The target was the UPF0102 protein DBX44_08940.

Target sequence: MNERGRQGEDCAARFLERKGYRILARNYRTRFGEIDLIAQQGEFLAFVEVKTRTENGWGRPAEAVSAAKQRRILLAAQEYLQLVACEWQPRFDVVEIITARGVPFLPRQIHHLEDAFCLPQGW

Starting nanobody, numbered sequentially rather than by an antibody scheme: QLQLVESGGGLVQAGGSLRLSCTASGSAYIMGWFRQGPGKEREFVASIDFYGGSIYYVDSVKGRFTISRDNAKNTLYLQMNSLKSEDTAVYYCAAITFTGDGLEEHWGKGTRVTVSS

Backbone model:
Amino acid sequence: MNERGRQGEDCAARFLERKGYRILARNYRTRFGEIDLIAQQGEFLAFVEVKTRTENGWGRPAEAVSAAKQRRILLAAQEYLQLVACEWQPRFDVVEIITARGVPFLPRQIHHLEDAFCLPQGW
Amino acid sequence: QLQLVESGGGLVQAGGSLRLSCTASGSAYIMGWFRQGPGKEREFVASIDFYGGSIYYVDSVKGRFTISRDNAKNTLYLQMNSLKSEDTAVYYCAAITFTGDGLEEHWGKGTRVTVSS
Repeated sequence: MNERGRQGEDCAARFLERKGYRILARNYRTRFGEIDLIAQQGEFLAFVEVKTRTENGWGRPAEAVSAAKQRRILLAAQEYLQLVACEWQPRFDVVEIITARGVPFLPRQIHHLEDAFCLPQGW
Repeated sequence: QLQLVESGGGLVQAGGSLRLSCTASGSAYIMGWFRQGPGKEREFVASIDFYGGSIYYVDSVKGRFTISRDNAKNTLYLQMNSLKSEDTAVYYCAAITFTGDGLEEHWGKGTRVTVSS
């Protein structure tokens, strides 16, 4: 993981903590994929993908997590759920961080997209 | 509203040292120092994240200034060594906090540093 990716994950983790989440794991890796953050609040267990991009002069929409990436996240989440018996409801979130130009890492905006994708039916 | 109060400014001879402090009324994710010299625009000096893992300096102060923070006291520090006349400025504390769904910037009122030859 590069320095910018680490900075984004640290920022997202603290942001979620300030929103009341408890961070259960960071960089949870399986042979199928990796989950950036696993966080819990209330009845939900959030599997969080963190995306960092530099601001531009345009209001560009957030890039969607690709279907291939979603599948890898789902497989890693299934392994976590098999190892950690819990009654919390799984949820798949995205945290997007938009940083300033010309400075190494300065967050300007942060967006938490709860329930950004879901388990495919027939899984 | 986060309150930021700077202290430690003053008059110092070139080559000397000062230590600036900034006390925040609550927790902030990023804290930093900016400065505005006479007739100049405000410029970035240094910043530090909550964990202390991301520390940045403008090139002109590298090796001379050290930023640090004490999260238990919500206090930011700037140790300024080997001061030069071009370091003369009002130094502002700045902070980035998380809101429920975003970020806010906060600024202190500044503390004056004058470096005499």

Every structure and binding outcome here came from computation, and none was measured in an experiment.

The first trial changed the binder's Tyr29 to Ile, in the CDR1 loop, and the predicted verdict was detrimental. The tyrosine had rested against Cys11 and Arg14 on a target helix and hydrogen bonded to the backbone of Cys11. With isoleucine, the nanobody could not be placed reliably. This shorter, branched side chain has no hydroxyl, so it may have lacked both the reach and the chemistry.

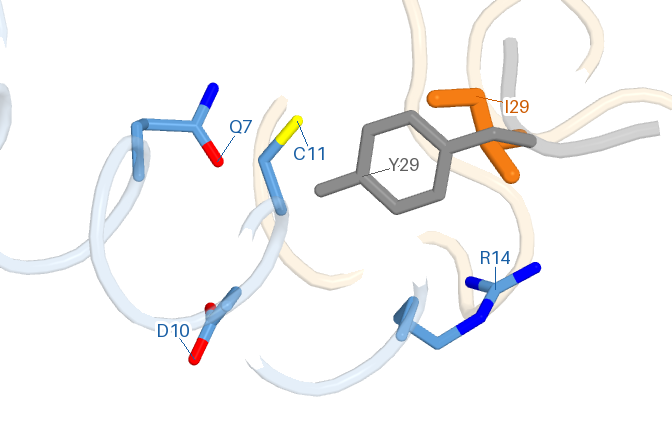
Tyr29 to Ile, with the old side chain in gray, the new one in orange, and target residues Gln7, Asp10, Cys11 and Arg14 in blue. In every panel, a dashed line is a polar contact in that particular model; the text goes by what most predictions agree on, which may be fewer bonds.

Checked in silico, Tyr29 to Leu together with Gly102 to Ser looked like a downgrade from the incumbent, which was still the starting design. Leucine could not supply tyrosine's hydrogen bond, while serine added a side chain in CDR3 where glycine had only grazed the target's Phe15 and Ile110. No dependable complex emerged, and either edit could have been responsible.

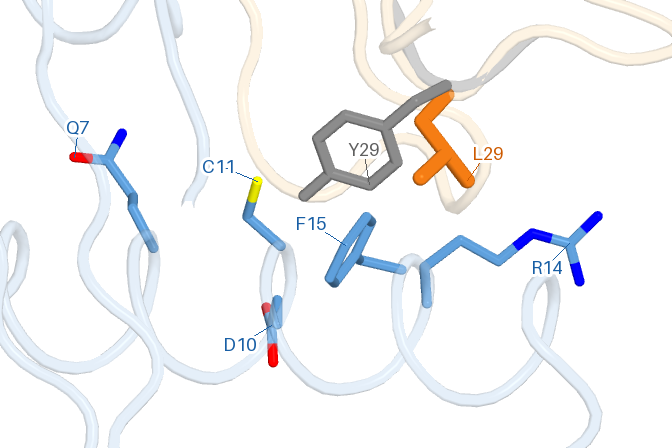
Tyr29 to Leu, overlaid on the earlier design's pose, beside target residues Asp10, Cys11, Arg14 and Phe15.

The next trial paired Ile30 to Pro with Gly102 to Tyr, and the computed effect was unfavorable for binding. The binder's Ile30 had leaned on Pro107 in a target loop. Proline could have distorted CDR1, or the large tyrosine could have crowded the target's Phe15 and Ile110, but the variant's position was too uncertain to tell.

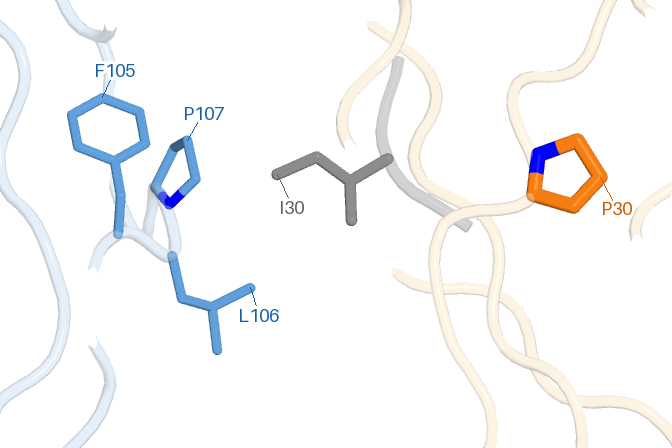
Ile30 to Pro, overlaid on the earlier design's pose, with target residues Phe105, Leu106 and Pro107.

Changing Gly53 to Trp and Phe98 to Ile seemed to hurt predicted binding. In CDR2, the backbone of Gly53 had hydrogen bonded to the target's Arg6. In CDR3, Phe98 had nestled among the target's Cys11, Arg14, Phe15 and Arg18. The variant had no convincing fit, perhaps because one loop lost a flexible glycine, the other lost a broad ring, or both.

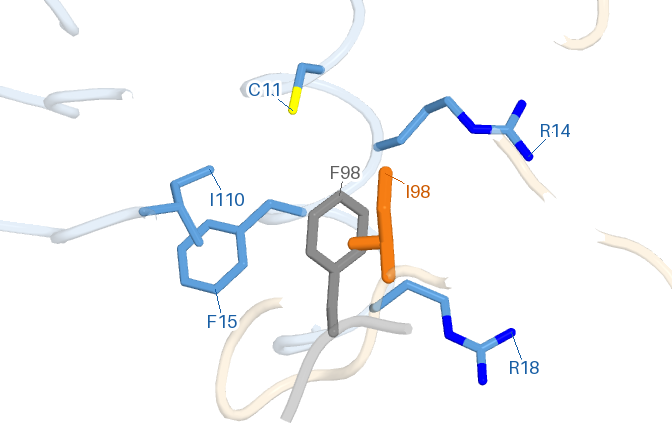
Phe98 to Ile among target residues Cys11, Arg14, Phe15, Arg18 and Ile110.

If tested, Tyr29 to Met was expected to come out behind the incumbent. Methionine is long and flexible, yet it gave no trustworthy replacement for tyrosine's contacts with the target's Cys11 and Arg14. Alongside the isoleucine and leucine variants, this suggested that being hydrophobic was not enough here, and that the ring, the hydroxyl or both mattered.

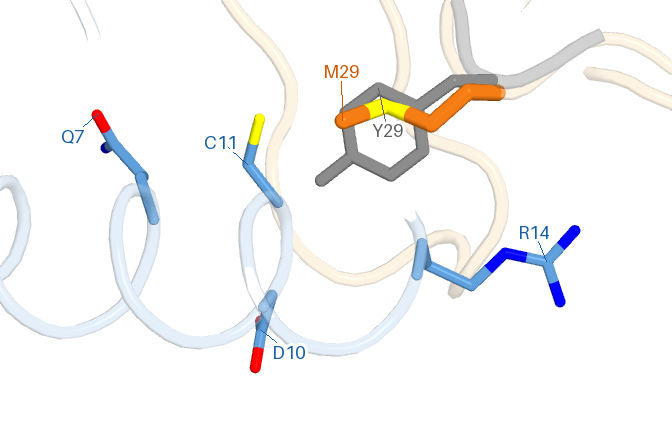
Tyr29 to Met near target residues Gln7, Asp10, Cys11 and Arg14.

The Ile96 to Leu variant had lower predicted affinity than the incumbent. Ile96, near the start of CDR3, had sat against the target's Leu106, and the edit left the binding arrangement unresolved. The two side chains differ only in where they branch, and the contacts offered no clear explanation.

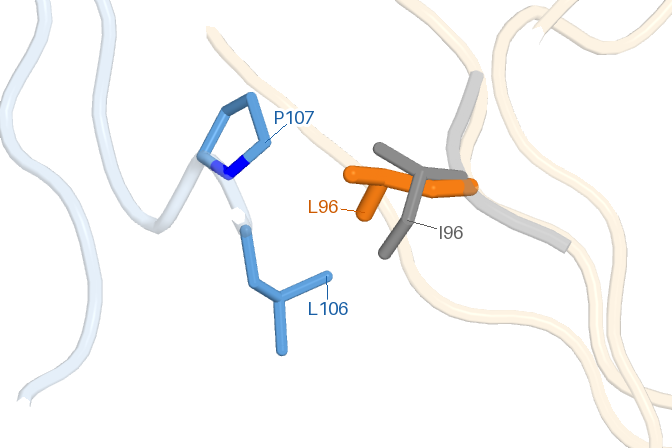
Ile96 to Leu beside target residues Leu106 and Pro107.

For Phe98 to Trp combined with Gly102 to Ala, the computed verdict was detrimental. Both edits added bulk near the target's Phe15, which Phe98 had pressed against and Gly102 had brushed. The nanobody no longer settled into a credible position. Crowding was a plausible cause, though neither edit could be singled out.

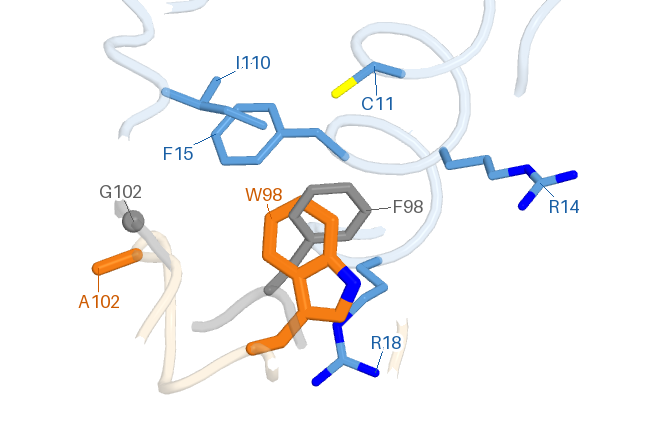
Phe98 to Trp and Gly102 to Ala, with target residues Cys11, Arg14, Phe15, Arg18 and Ile110.

In silico, Phe50 to Tyr looked like a wash. Both rings lay against the target's Arg14 from this CDR2 position, so the added hydroxyl appeared to be tolerated without contributing anything. The starting design remained the incumbent.

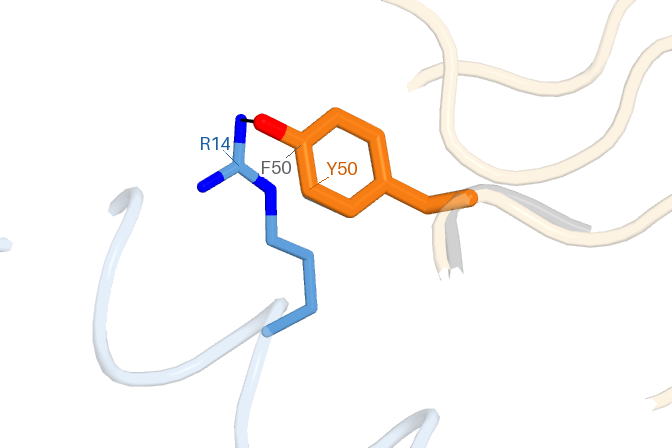
Phe50 to Tyr beside the target's Arg14.

Ser54 to Ile came together with Gly100 to Glu, and the predicted effect was favorable for binding. In CDR2, isoleucine traded serine's hydrogen bond to the target's Gln7 for packing against the same residue. In CDR3, glutamate only skimmed the target's Phe15 and Lys19, as glycine had, although its negative charge may have suited this positively charged stretch of helix.

Elsewhere, the binder's Tyr29 gained a hydrogen bond to the target's Asp10, its Phe34 met the target's Val103, and its Phe50 came away from the target's Arg14. The credit could not be divided between the edits, and both were carried forward in the new incumbent.

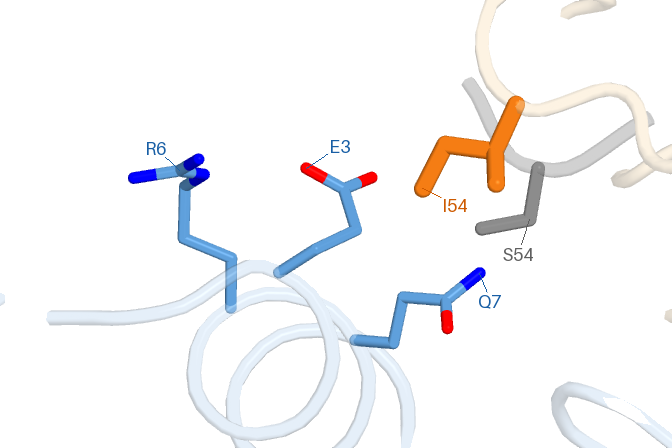
Ser54 to Ile near target residues Glu3, Arg6 and Gln7.

Changing Tyr29 to Val and Tyr51 to Ile seemed to hurt modelled binding badly. Both tyrosines had rested on the target's Arg14, and Tyr29 had also hydrogen bonded to Asp10 and the backbone of Cys11 on that helix. No reliable complex was found. Flat rings pack well along an arginine, and two small branched side chains probably could not cover the same surface.

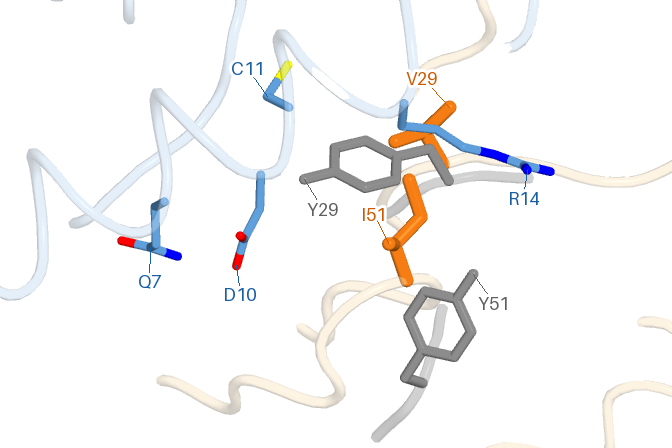
Tyr29 to Val and Tyr51 to Ile, with target residues Gln7, Asp10, Cys11 and Arg14.

Leu103 to Val was expected to finish far behind the incumbent if tested. From CDR3, the leucine had spanned the target's Pro107, Arg108, Gln109 and Ile110, where a loop runs into a strand. With valine, the binder's placement became doubtful. Being one carbon shorter, it may have failed to reach across this patch.

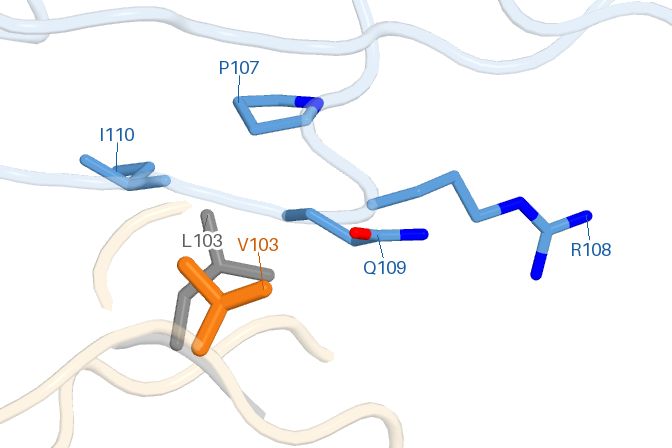
Leu103 to Val beside target residues Pro107, Arg108, Gln109 and Ile110.

The Ile54 to Asn variant had much lower predicted affinity than the incumbent. Isoleucine had lain against the target's Gln7, and although asparagine could in principle hydrogen bond to glutamine, no well-defined fit appeared. Taken with the earlier move away from serine, this hinted that nonpolar packing suited the position better than a polar group.

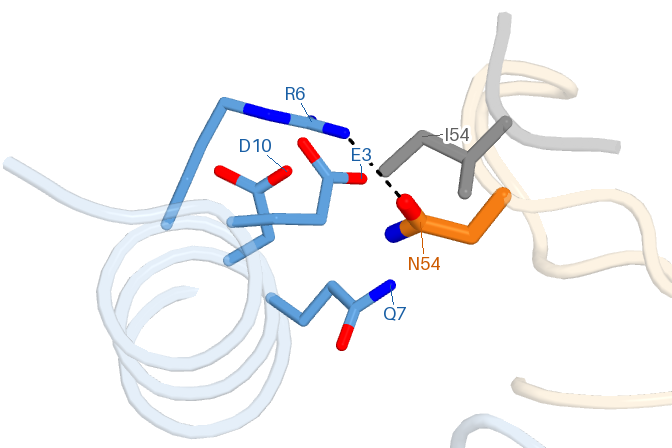
Ile54 to Asn near target residues Glu3, Arg6, Gln7 and Asp10.

For Phe98 to Asp, the computed verdict was strongly detrimental. The ring had contacted the target's Arg14 and Arg18, which might seem inviting partners for an acid, but it had also covered the target's Cys11 and Phe15. The variant could not be positioned with any certainty, suggesting that a complementary charge was no substitute for broad hydrophobic contact.

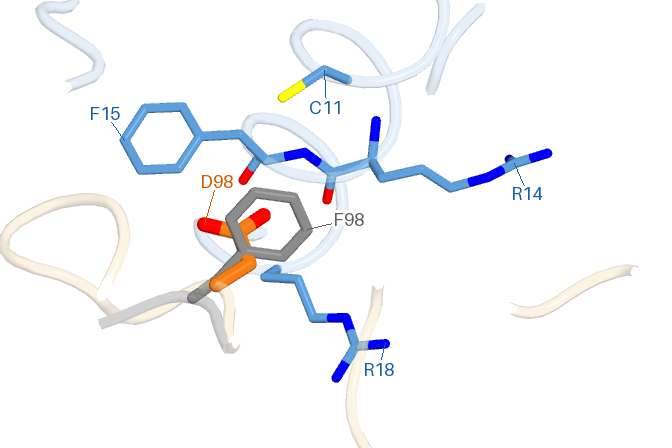
Phe98 to Asp, overlaid on the earlier design's pose, with target residues Cys11, Arg14, Phe15 and Arg18.

Checked computationally, Gly52 to Thr looked like an upgrade. This CDR2 glycine had made no consistent contact with the target, and threonine only brushed the target's Asp10. Meanwhile, the binder's Tyr29 lost both hydrogen bonds and gained packing against the target's Pro107, and the binder's Phe34 shifted from Val103 to Leu106 on the target loop. Threonine's own contact hardly explained the gain, so it may have acted by restricting the shape of CDR2. The edit joined the incumbent.

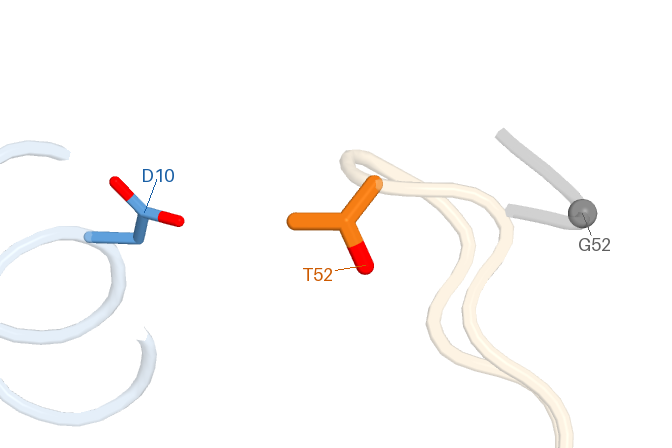
Gly52 to Thr near the target's Asp10, with the old binder overlaid on the new pose.

The predicted effect of Leu103 to Met was neutral for binding. Methionine covered the same target stretch, Pro107 through Ile110, and the binder's framework residue Phe44 picked up a contact with the target's Pro104. Set beside the valine result, this suggested that the position needed a hydrophobic side chain of sufficient length. Leucine stayed.

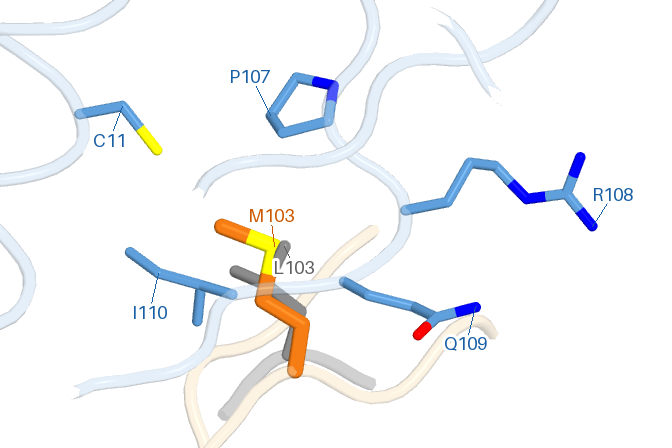
Leu103 to Met with target residues Cys11, Pro107, Arg108, Gln109 and Ile110.

The Gly102 to Ile edit seemed to do serious harm to computed binding. Glycine had sat just within reach of the target's Phe15 and Ile110, and isoleucine left no persuasive binding arrangement. Earlier replacements here had all come with a second edit, but this one stood alone. The likely reading was that CDR3 had little room at this spot, or needed a backbone shape that glycine adopts most easily.

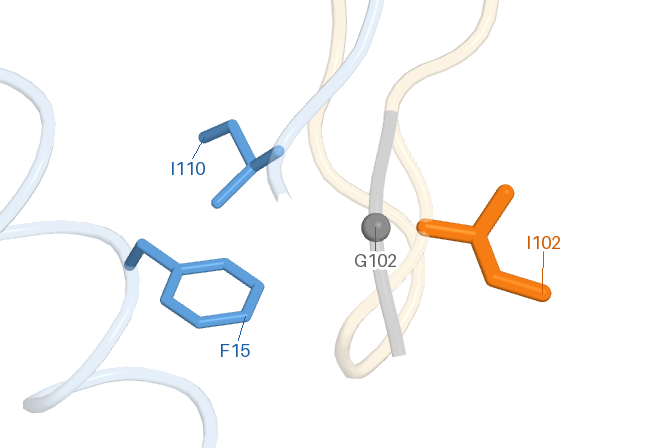
Gly102 to Ile beside target residues Phe15 and Ile110.

If tested, Tyr29 to Phe was expected to trail the incumbent. Phenylalanine kept tyrosine's packing against the target's Cys11 and Pro107, while the binder's Phe44 and Ile96 gained contacts with the target's Pro104 and Leu106, respectively. The hydroxyl evidently still counted, but since it no longer had a hydrogen bond to the target, the contacts did not show why.

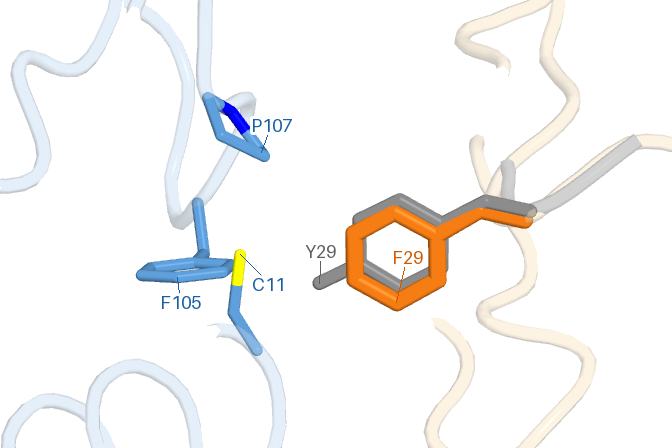
Tyr29 to Phe near target residues Cys11, Phe105 and Pro107.

Ile96 to Leu, tried this time on the current incumbent, gave higher predicted affinity. By now, isoleucine was only grazing the target's Leu106 and Pro107, whereas leucine rested against Pro107. The binder's Glu100 also formed a salt bridge with the target's Arg18, although its Ile30 and Glu105 lost packing against the target's Pro107 and Arg108, respectively. The same edit had set back the starting design, so the intervening edits had probably shifted the interface enough to suit leucine's shape. It was kept.

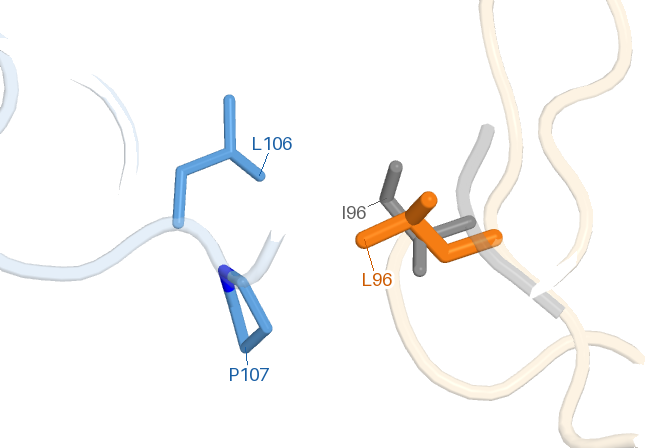
Ile96 to Leu with target residues Leu106 and Pro107.

The best design overall carried Gly52 to Thr, Ser54 to Ile, Ile96 to Leu and Gly100 to Glu. It ranked far above the start in predicted binding, and its interface was modelled with confidence.

Final sequence: QLQLVESGGGLVQAGGSLRLSCTASGSAYIMGWFRQGPGKEREFVASIDFYTGIIYYVDSVKGRFTISRDNAKNTLYLQMNSLKSEDTAVYYCAALTFTEDGLEEHWGKGTRVTVSS

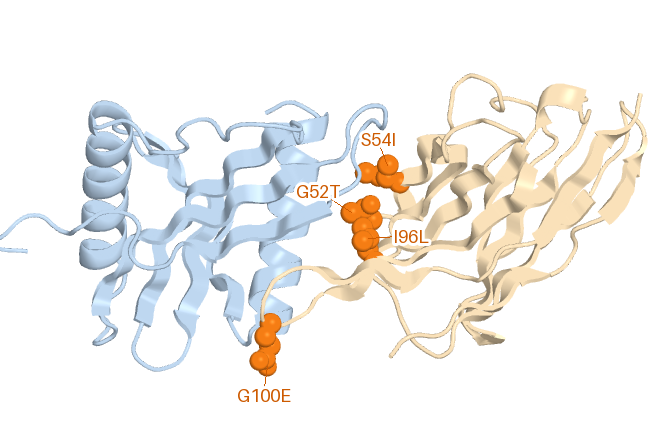
The whole final complex, with the target in pale blue, the binder in pale orange and the side chains that differ from the start as orange spheres.

Against the target's helix, the predictions favored aromatic side chains. The binder's Phe98 covered the target's Cys11, Arg14, Phe15, Arg18 and nearby Ile110, and its backbone hydrogen bonded to Arg18. Tyr29 bridged the target's Cys11 and Pro107, and Tyr51 lay on the target's Arg14. Tyr56, which was never varied, hydrogen bonded to the target's Gln7 and touched its Pro104 and Phe105. The nonpolar Ile54 was preferred beside that same Gln7, and threonine was preferred over glycine at binder position 52.

Along the target's loop and strand, the predictions favored hydrophobic side chains with enough reach: leucine or methionine at binder position 103, and leucine at 96 once the other edits were present. The binder's Ile30 and Phe44 added packing there, while its acidic Glu100 and Glu105 paired with the target's Arg18 and Arg108. The computed results argued against replacing Tyr29 or Phe98, shortening Leu103, putting a polar residue such as asparagine at position 54, or giving Gly102 a side chain.